User: How can a small helical binder fit a site that mixes aromatic and aliphatic side chains with charges of both signs? The target is a transglutaminase superfamily protein from Kribbella sp. VKM Ac-2568.

Target sequence: MSVTETSAPADIETTLREKILAMPSSTLDEYRERLETKGWSPDTMHRDFRAQCPVDAAPSHGQCGVSSFWLIEKLQVDHGLEAAYCYGDVLSAEDRSPIVARHCWVEVGGADDPDRVIVDVTWDQVRGLNRASVLREPHADLMTHESIDYAARIRLSRDELSTDPSFWDRFILLKEALREDVSDLST

Starting minibinder, 63 residues: SEDRREKAIRLLRKAYEMFKQLEADMSSGEPSEEDIISDKMDFEHIKSMLTSALELLREEEQQ

Predicted complex (target, then binder):
Amino acid sequence: MSVTETSAPADIETTLREKILAMPSSTLDEYRERLETKGWSPDTMHRDFRAQCPVDAAPSHGQCGVSSFWLIEKLQVDHGLEAAYCYGDVLSAEDRSPIVARHCWVEVGGADDPDRVIVDVTWDQVRGLNRASVLREPHADLMTHESIDYAARIRLSRDELSTDPSFWDRFILLKEALREDVSDLST
Amino acid sequence: SEDRREKAIRLLRKAYEMFKQLEADMSSGEPSEEDIISDKMDFEHIKSMLTSALELLREEEQQ
């Protein structure tokens, strides 16, 4: 009895997926609004993207890495929800051409699970300014209904995320900007 | 929960796999400006994982 009576591991990953899918869209929209209006600055932007900022750059230009890093912390702290940091490419599922080369996002669920949920609060980099800024969809649904493949090159759990100063410094700046604003708004 | 050494080994393996992908990408064709930025981002992530692994191992030695 002892070994075979643990709940199926899929119950934990299924629970995580159900939790993120049940989350009100307003919660993720509020996270995006806080990032865009209070968190992001030229100093949180990736430096190579800052040096080469197109005239028609999306509001999230150069911010996908730091925002994904921040979102993982928020999901854990606010909701007890484990998520993974992903870095890779957003590809057309039809011909595998890059829609966005080298993008960062968040996944909830197992690494090999086709139903793992993609969460991207910098969706405007992928679909442009006239579309929703936040994506929350199972990977299989994106493949089928949008012909989009979020193809990770690396996937890091929260406890694998770096303390590297170059990566961490932008994240710290983002956290400090957002903390100050939260305390002022609670009254 | 997970031993610091085991976590460091996983990070080293992930960094090595990304380095192999980067080597393959760099050995084909002429690099554009976008390719150079992508290569820099790949290096940043490789360096980040290596730095984290080294920090975990440094903490282990100090225990």

Expert: It has to cover nonpolar surface while giving partners to the polar groups it shields from water. All structures and outcomes here are computed, with no binding measurements behind them.

Initially, the binder's first helix pairs Arg10 and Lys14 with target Glu160, and Asp25 with target Arg102 and Arg153. Its second helix sets Met41, Asp42 and His45 around target Tyr87.

User: Is binding better after D25N, D42S and E44P, or not?

Expert: It's predicted to be far worse. The binder gives up both carboxylates that pair with target Arg102, along with Glu44, which hydrogen-bonds to target His46. Proline may also distort the second helix. No reliable pose emerges, so these explanations are inferences.

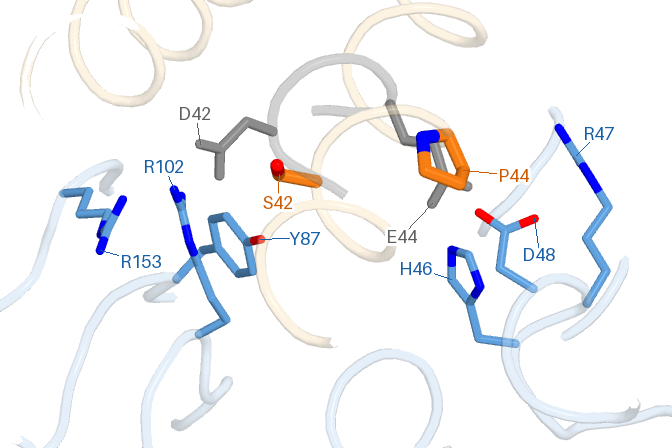
D42S and E44P near target His46, Tyr87 and Arg102, with old side chains gray, new ones orange and target residues blue. Throughout, dashed lines are the polar contacts of just the one model drawn; a bond that most other predictions lack is treated as absent in the text.

User: Does the M18F, E33Y, S38T candidate outperform the running best?

Expert: No, they're predicted to perform alike. Binder Phe18 covers target Tyr87, Arg153 and Ile154 as methionine does, and Thr38 keeps serine's contact with target Arg102. Binder Tyr33 meets target Gln52 more fully than glutamate, without evident benefit.

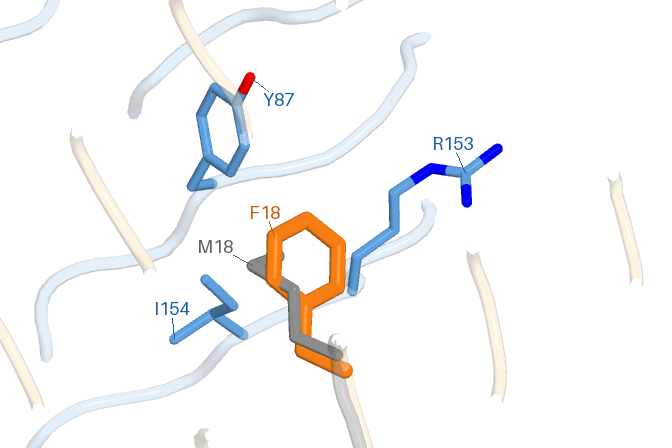
M18F beside target Tyr87, Arg153 and Ile154.

User: Gain, loss or no change from M41W, D42A and H45V?

Expert: A predicted loss. The binder docks differently, with Trp41 leaving methionine's place by target Phe49 and Arg102 to reach Leu156 and Phe167. Binder Ala42 cannot form the salt bridge to target Arg102, nor Val45 the hydrogen bond to target Tyr85. The new packing apparently fails to compensate.

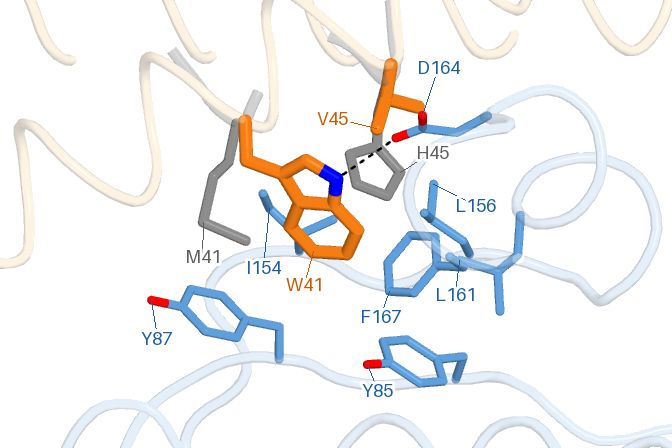
M41W and H45V near target Tyr85, Tyr87, Leu156 and Phe167, with the old binder laid onto the new pose.

User: Is binding better after R10M, L11V and K14R?

Expert: No, the prediction is worse. The first helix loses its salt bridges to target Glu160, although Val11 still rests against that residue. Binder Arg14 stays positive but lacks lysine's hydrogen bond to the backbone of target Arg155, suggesting that geometry matters alongside charge.

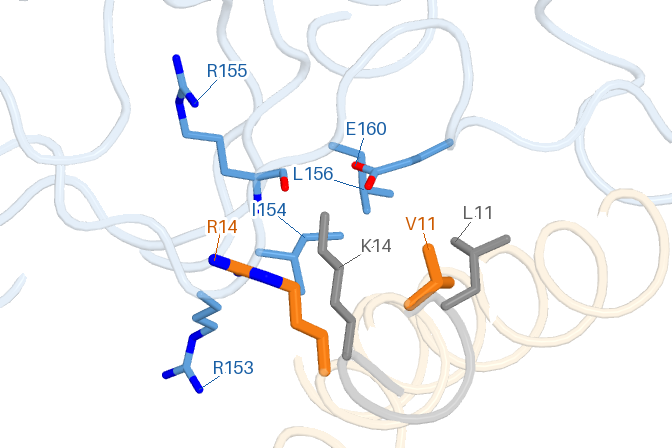
K14R and L11V with target Arg155 and Glu160.

User: Does the L11A, H45Q, S48L candidate outperform the running best?

Expert: No, it's expected to underperform. Binder Leu48 trades serine's hydrogen bonds to target Ser162 for a largely aromatic patch including Phe69, Phe167 and Trp168. Binder Gln45 still bonds to target Tyr85 but leaves Ile154, while the short Ala11 hardly reaches target Glu160. Binder Glu44 also parts from target His46, and these losses may outweigh the added burial.

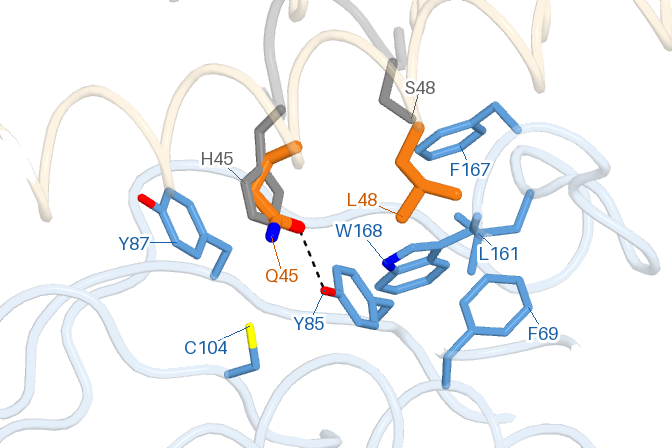
S48L and H45Q among target Phe69, Tyr85, Phe167 and Trp168.

User: Gain, loss or no change from M18L, S38N and S52G?

Expert: A predicted gain, and all three replacements enter the running best. Their own contacts change little: Leu18 lies on target Tyr87, Arg153 and Ile154, Asn38 stays on target Arg102, and Gly52, like serine, only grazes the target.

Elsewhere, target Arg153 gains a backbone hydrogen bond with binder Gln21 and a salt bridge with binder Asp42, while binder Lys7 and Ile37 lose contacts. Better seating around that arginine could explain the gain, but no single replacement can take the credit.

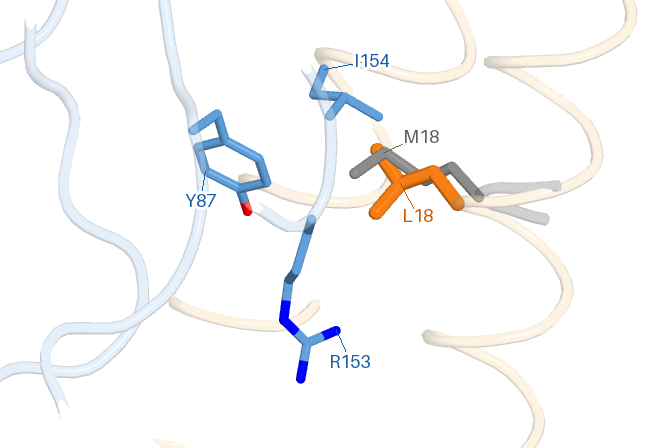
M18L beside target Tyr87, Arg153 and Ile154.

User: Is binding better after K14I, L18D and D42N, or not?

Expert: It's computed to be far worse, with no dependable pose. The binder loses the charges that Lys14 offers target Glu160 and that Asp42 offers target Arg102 and Arg153. Binder Asp18 would also put a carboxylate where leucine covers target Ile154, probably a costly place to shed water.

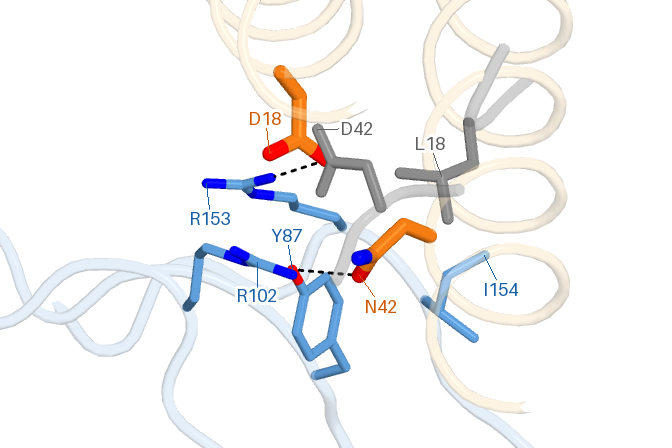
D42N and L18D with target Tyr87, Arg102, Arg153 and Ile154.

User: Does the E33H, M49E, T51I candidate outperform the running best?

Expert: No, it falls far short in the prediction, and its placement is uncertain. In the running best, Glu33 only brushes target Gln52 and Thr51 has no lasting partner, whereas Met49 lies on target Ile154 and Leu156. Bringing a charge to that nonpolar pair is the likeliest problem.

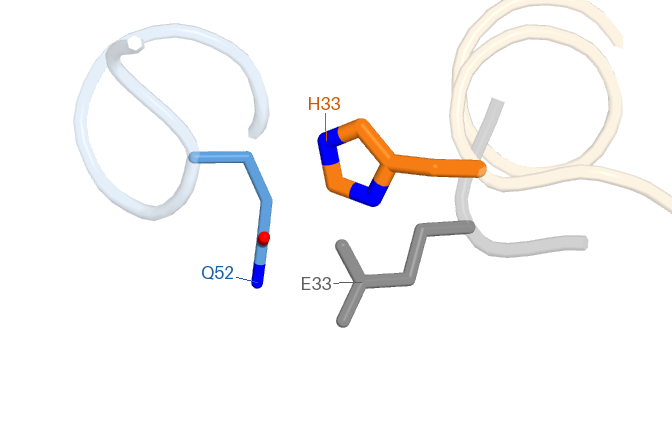
E33H near target Gln52, with the candidate laid onto the earlier design's pose.

User: Gain, loss or no change from M41I, D42Q and M49Q?

Expert: A large predicted loss. The binder shifts, and Ile41 lacks methionine's reach to target His46 and Phe49. Binder Gln42 rests on target Ile154 without aspartate's polar bonds, while Gln49 leaves the nonpolar pair for the backbone of target Glu160. The second helix seems to lose several anchors together.

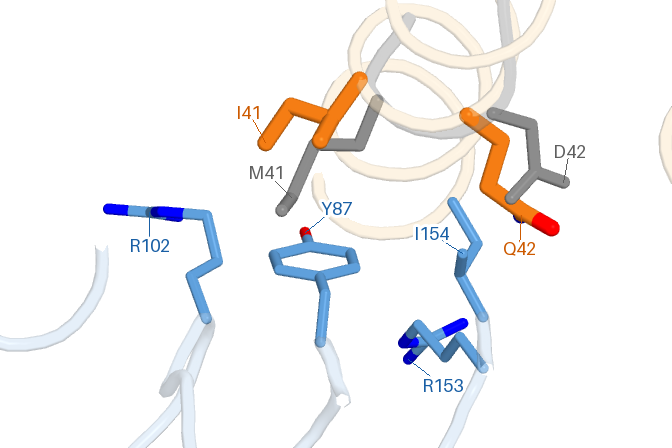
D42Q and M41I near target Tyr87, Arg102 and Ile154, with the old binder laid onto the new pose.

User: Is binding better after E33D, M49A and E55L?

Expert: Not better; it's predicted to be about the same. Binder Ala49 gives up most of methionine's packing on target Ile154 and Leu156, and Asp33 has no stable partner. Binder position 55, previously free, now meets target Pro165. Either that compensates, or position 49 tolerates shrinking better than becoming polar.

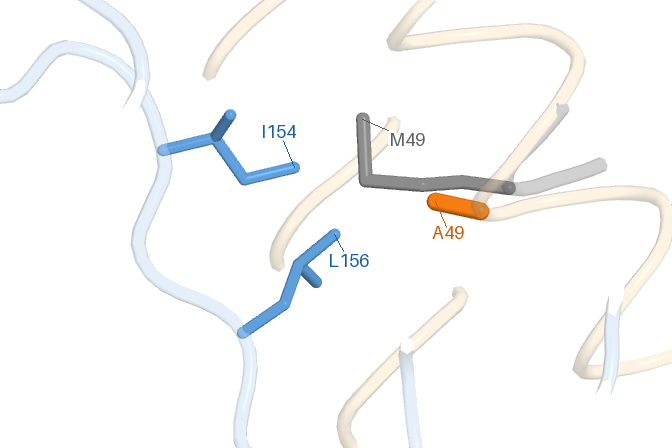
M49A beside target Ile154 and Leu156.

User: Does the Q21D, N38Y, G52K candidate outperform the running best?

Expert: No, their modelled binding is similar. Binder Tyr38 extends from target Arg102 to Ala101, and Lys52 reaches target Glu160 and Ser162, which glycine does not. Meanwhile, target Arg153 loses its hydrogen bond with binder position 21 and its salt bridges with binder Asp25 and Asp42. The effects may cancel.

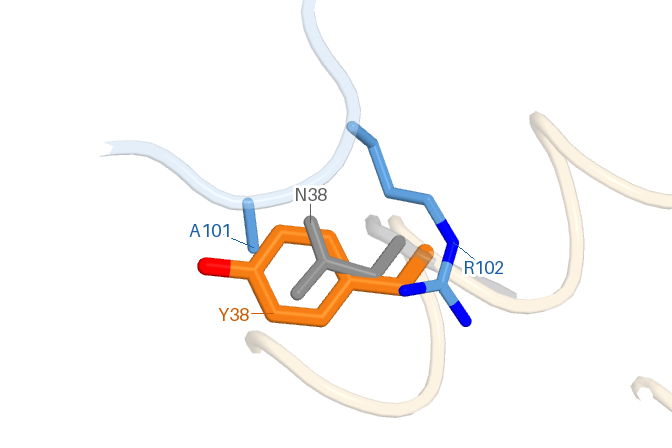
N38Y beside target Ala101 and Arg102.

User: Gain, loss or no change from R10T, N38G and D42L?

Expert: A loss, predicted to be large. Binder Leu42 still touches target Tyr87 but lacks aspartate's hydrogen bonds and salt bridges, and Thr10 drops the bridge to target Glu160. Binder Gly38 exchanges contact with target Arg102 for a backbone hydrogen bond to Tyr87. Packing appears a poor substitute for charge pairing here.

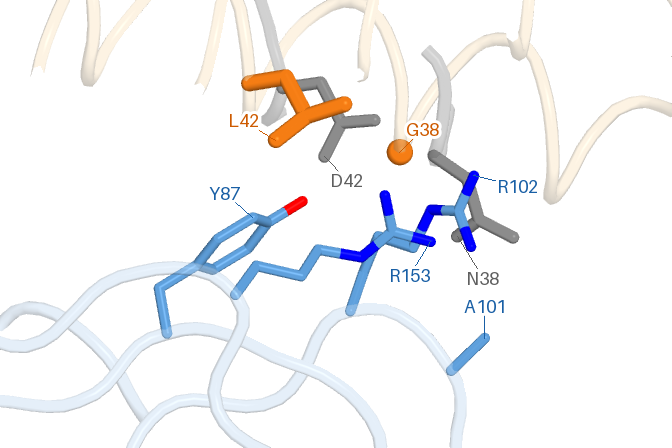
D42L and N38G with target Tyr87, Arg102 and Arg153.

User: Is binding better after R10I, L18F and D42F, or not?

Expert: It's predicted to be much worse, and no trustworthy pose results. Phenylalanine at binder position 18 is tolerated in an earlier candidate, so suspicion falls more on removing the charges that pair with target Glu160, Arg102 and Arg153. Two new rings might also crowd target Tyr87.

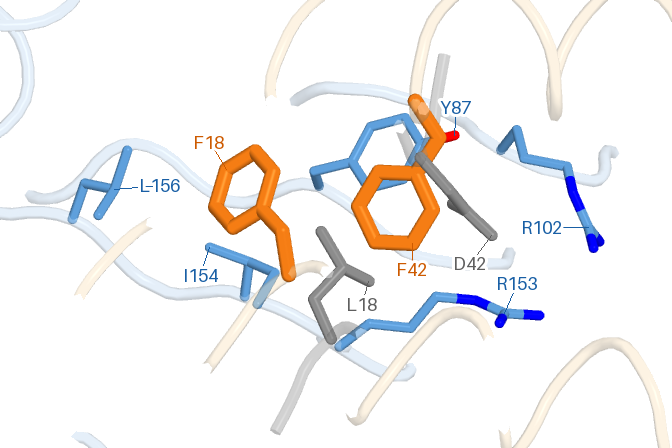
D42F and L18F with target Tyr87, Arg102, Arg153 and Ile154.

User: Does the N38W, H45Y, S48N candidate outperform the running best?

Expert: No, they're expected to bind about equally. Binder Tyr45 keeps histidine's hydrogen bond to target Tyr85 and its packing on both tyrosines, though not on Ile154 or Phe167, so another polar ring seems acceptable. Binder Asn48 swaps serine's bond to target Asp164 for contact with Phe167, and Trp38 covers target Ala101 as well as Arg102.

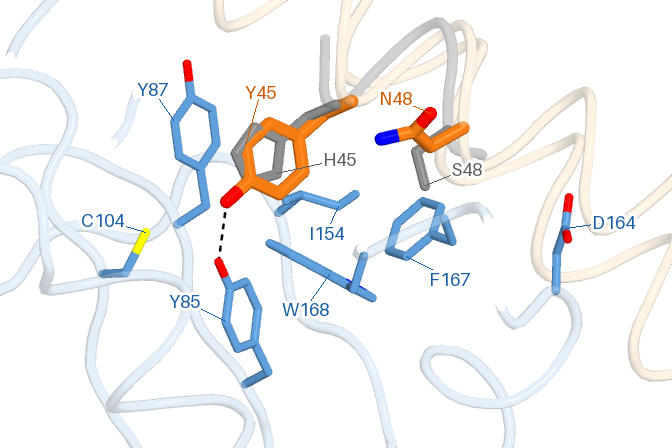
H45Y and S48N among target Tyr85, Tyr87, Asp164 and Phe167.

User: Gain, loss or no change from K7M, D39F and K40R?

Expert: A predicted gain, making this the running best. Binder Met7 lies against target Asp159 and Glu160, which lysine only skims. Binder Arg40 preserves the salt bridge to target Asp48, and binder Ile37 regains contact there, although Asp42 loses its bridge to target Arg153. Binder position 39 has no consistent partner before or after, so contacts cannot explain any role it has. Closer packing at the ends of the site is a plausible cause.

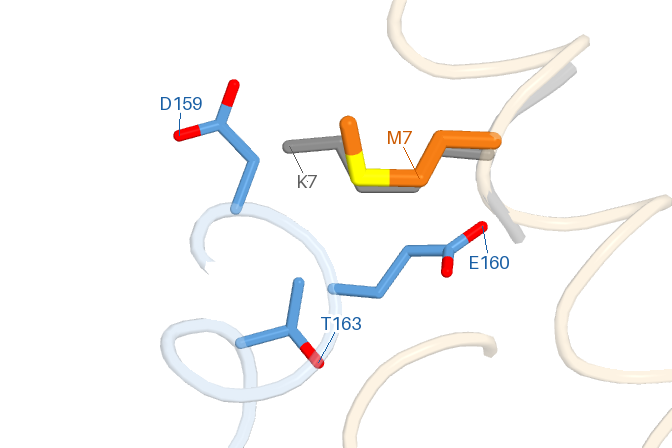
K7M beside target Asp159, Glu160 and Thr163.

User: Is binding better after E33L, N38M and D42Q?

Expert: No, it's computed to be worse. Binder Gln42 hydrogen-bonds to target Tyr87 and Arg153 but loses the salt bridge to Arg102, suggesting that the charge itself matters. However, binder Leu33 also drops a hydrogen bond to target Gln52, and Met38 adds contact with target Ala101, so the cause is not isolated.

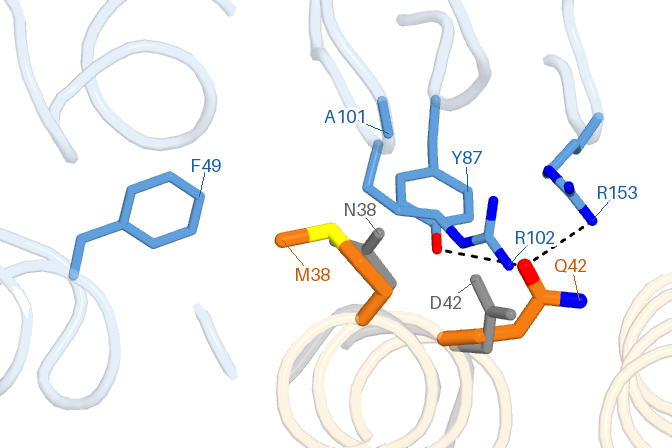
D42Q and N38M with target Tyr87, Ala101, Arg102 and Arg153.

User: Which design is best overall?

Expert: The best predicted binder carries M18L, S38N and S52G together with K7M, D39F and K40R, and its interface is modelled with confidence.

Final sequence: SEDRREMAIRLLRKAYELFKQLEADMSSGEPSEEDIINFRMDFEHIKSMLTGALELLREEEQQ

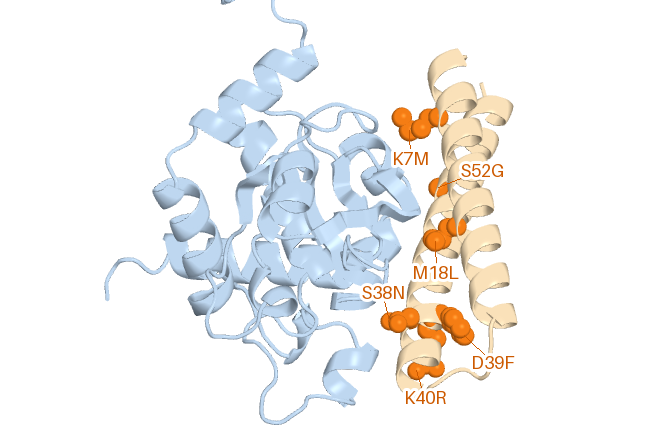
The final complex, with the target pale blue, the binder pale orange and side chains that differ from the start as orange spheres.

User: What does this target want from a binder?

Expert: The predictions favor nonpolar packing around target Tyr87 and Ile154, supported by matched charges. Because the replacements come in groups, each preference is an inference.

The clearest is for binder Asp42, which bonds to target Tyr87 and Arg102: every candidate replacing it fares worse. Around it, the favored binder has a nonpolar residue such as leucine at 18, methionine at 41, a hydrogen-bonding ring at 45 and a nonpolar side chain at 49. Further out, it keeps Arg10, Leu11 and Lys14 against target Glu160, Asp25 by target Arg102 and Arg153, and a positive residue at 40 for target Asp48. Methionine suits binder position 7, while 38 accepts varied sizes.

The predictions argue against stripping away those charge pairs, placing a carboxylate at binder position 18 or 49, or adding hydrophobic bulk at the expense of the central polar bonds.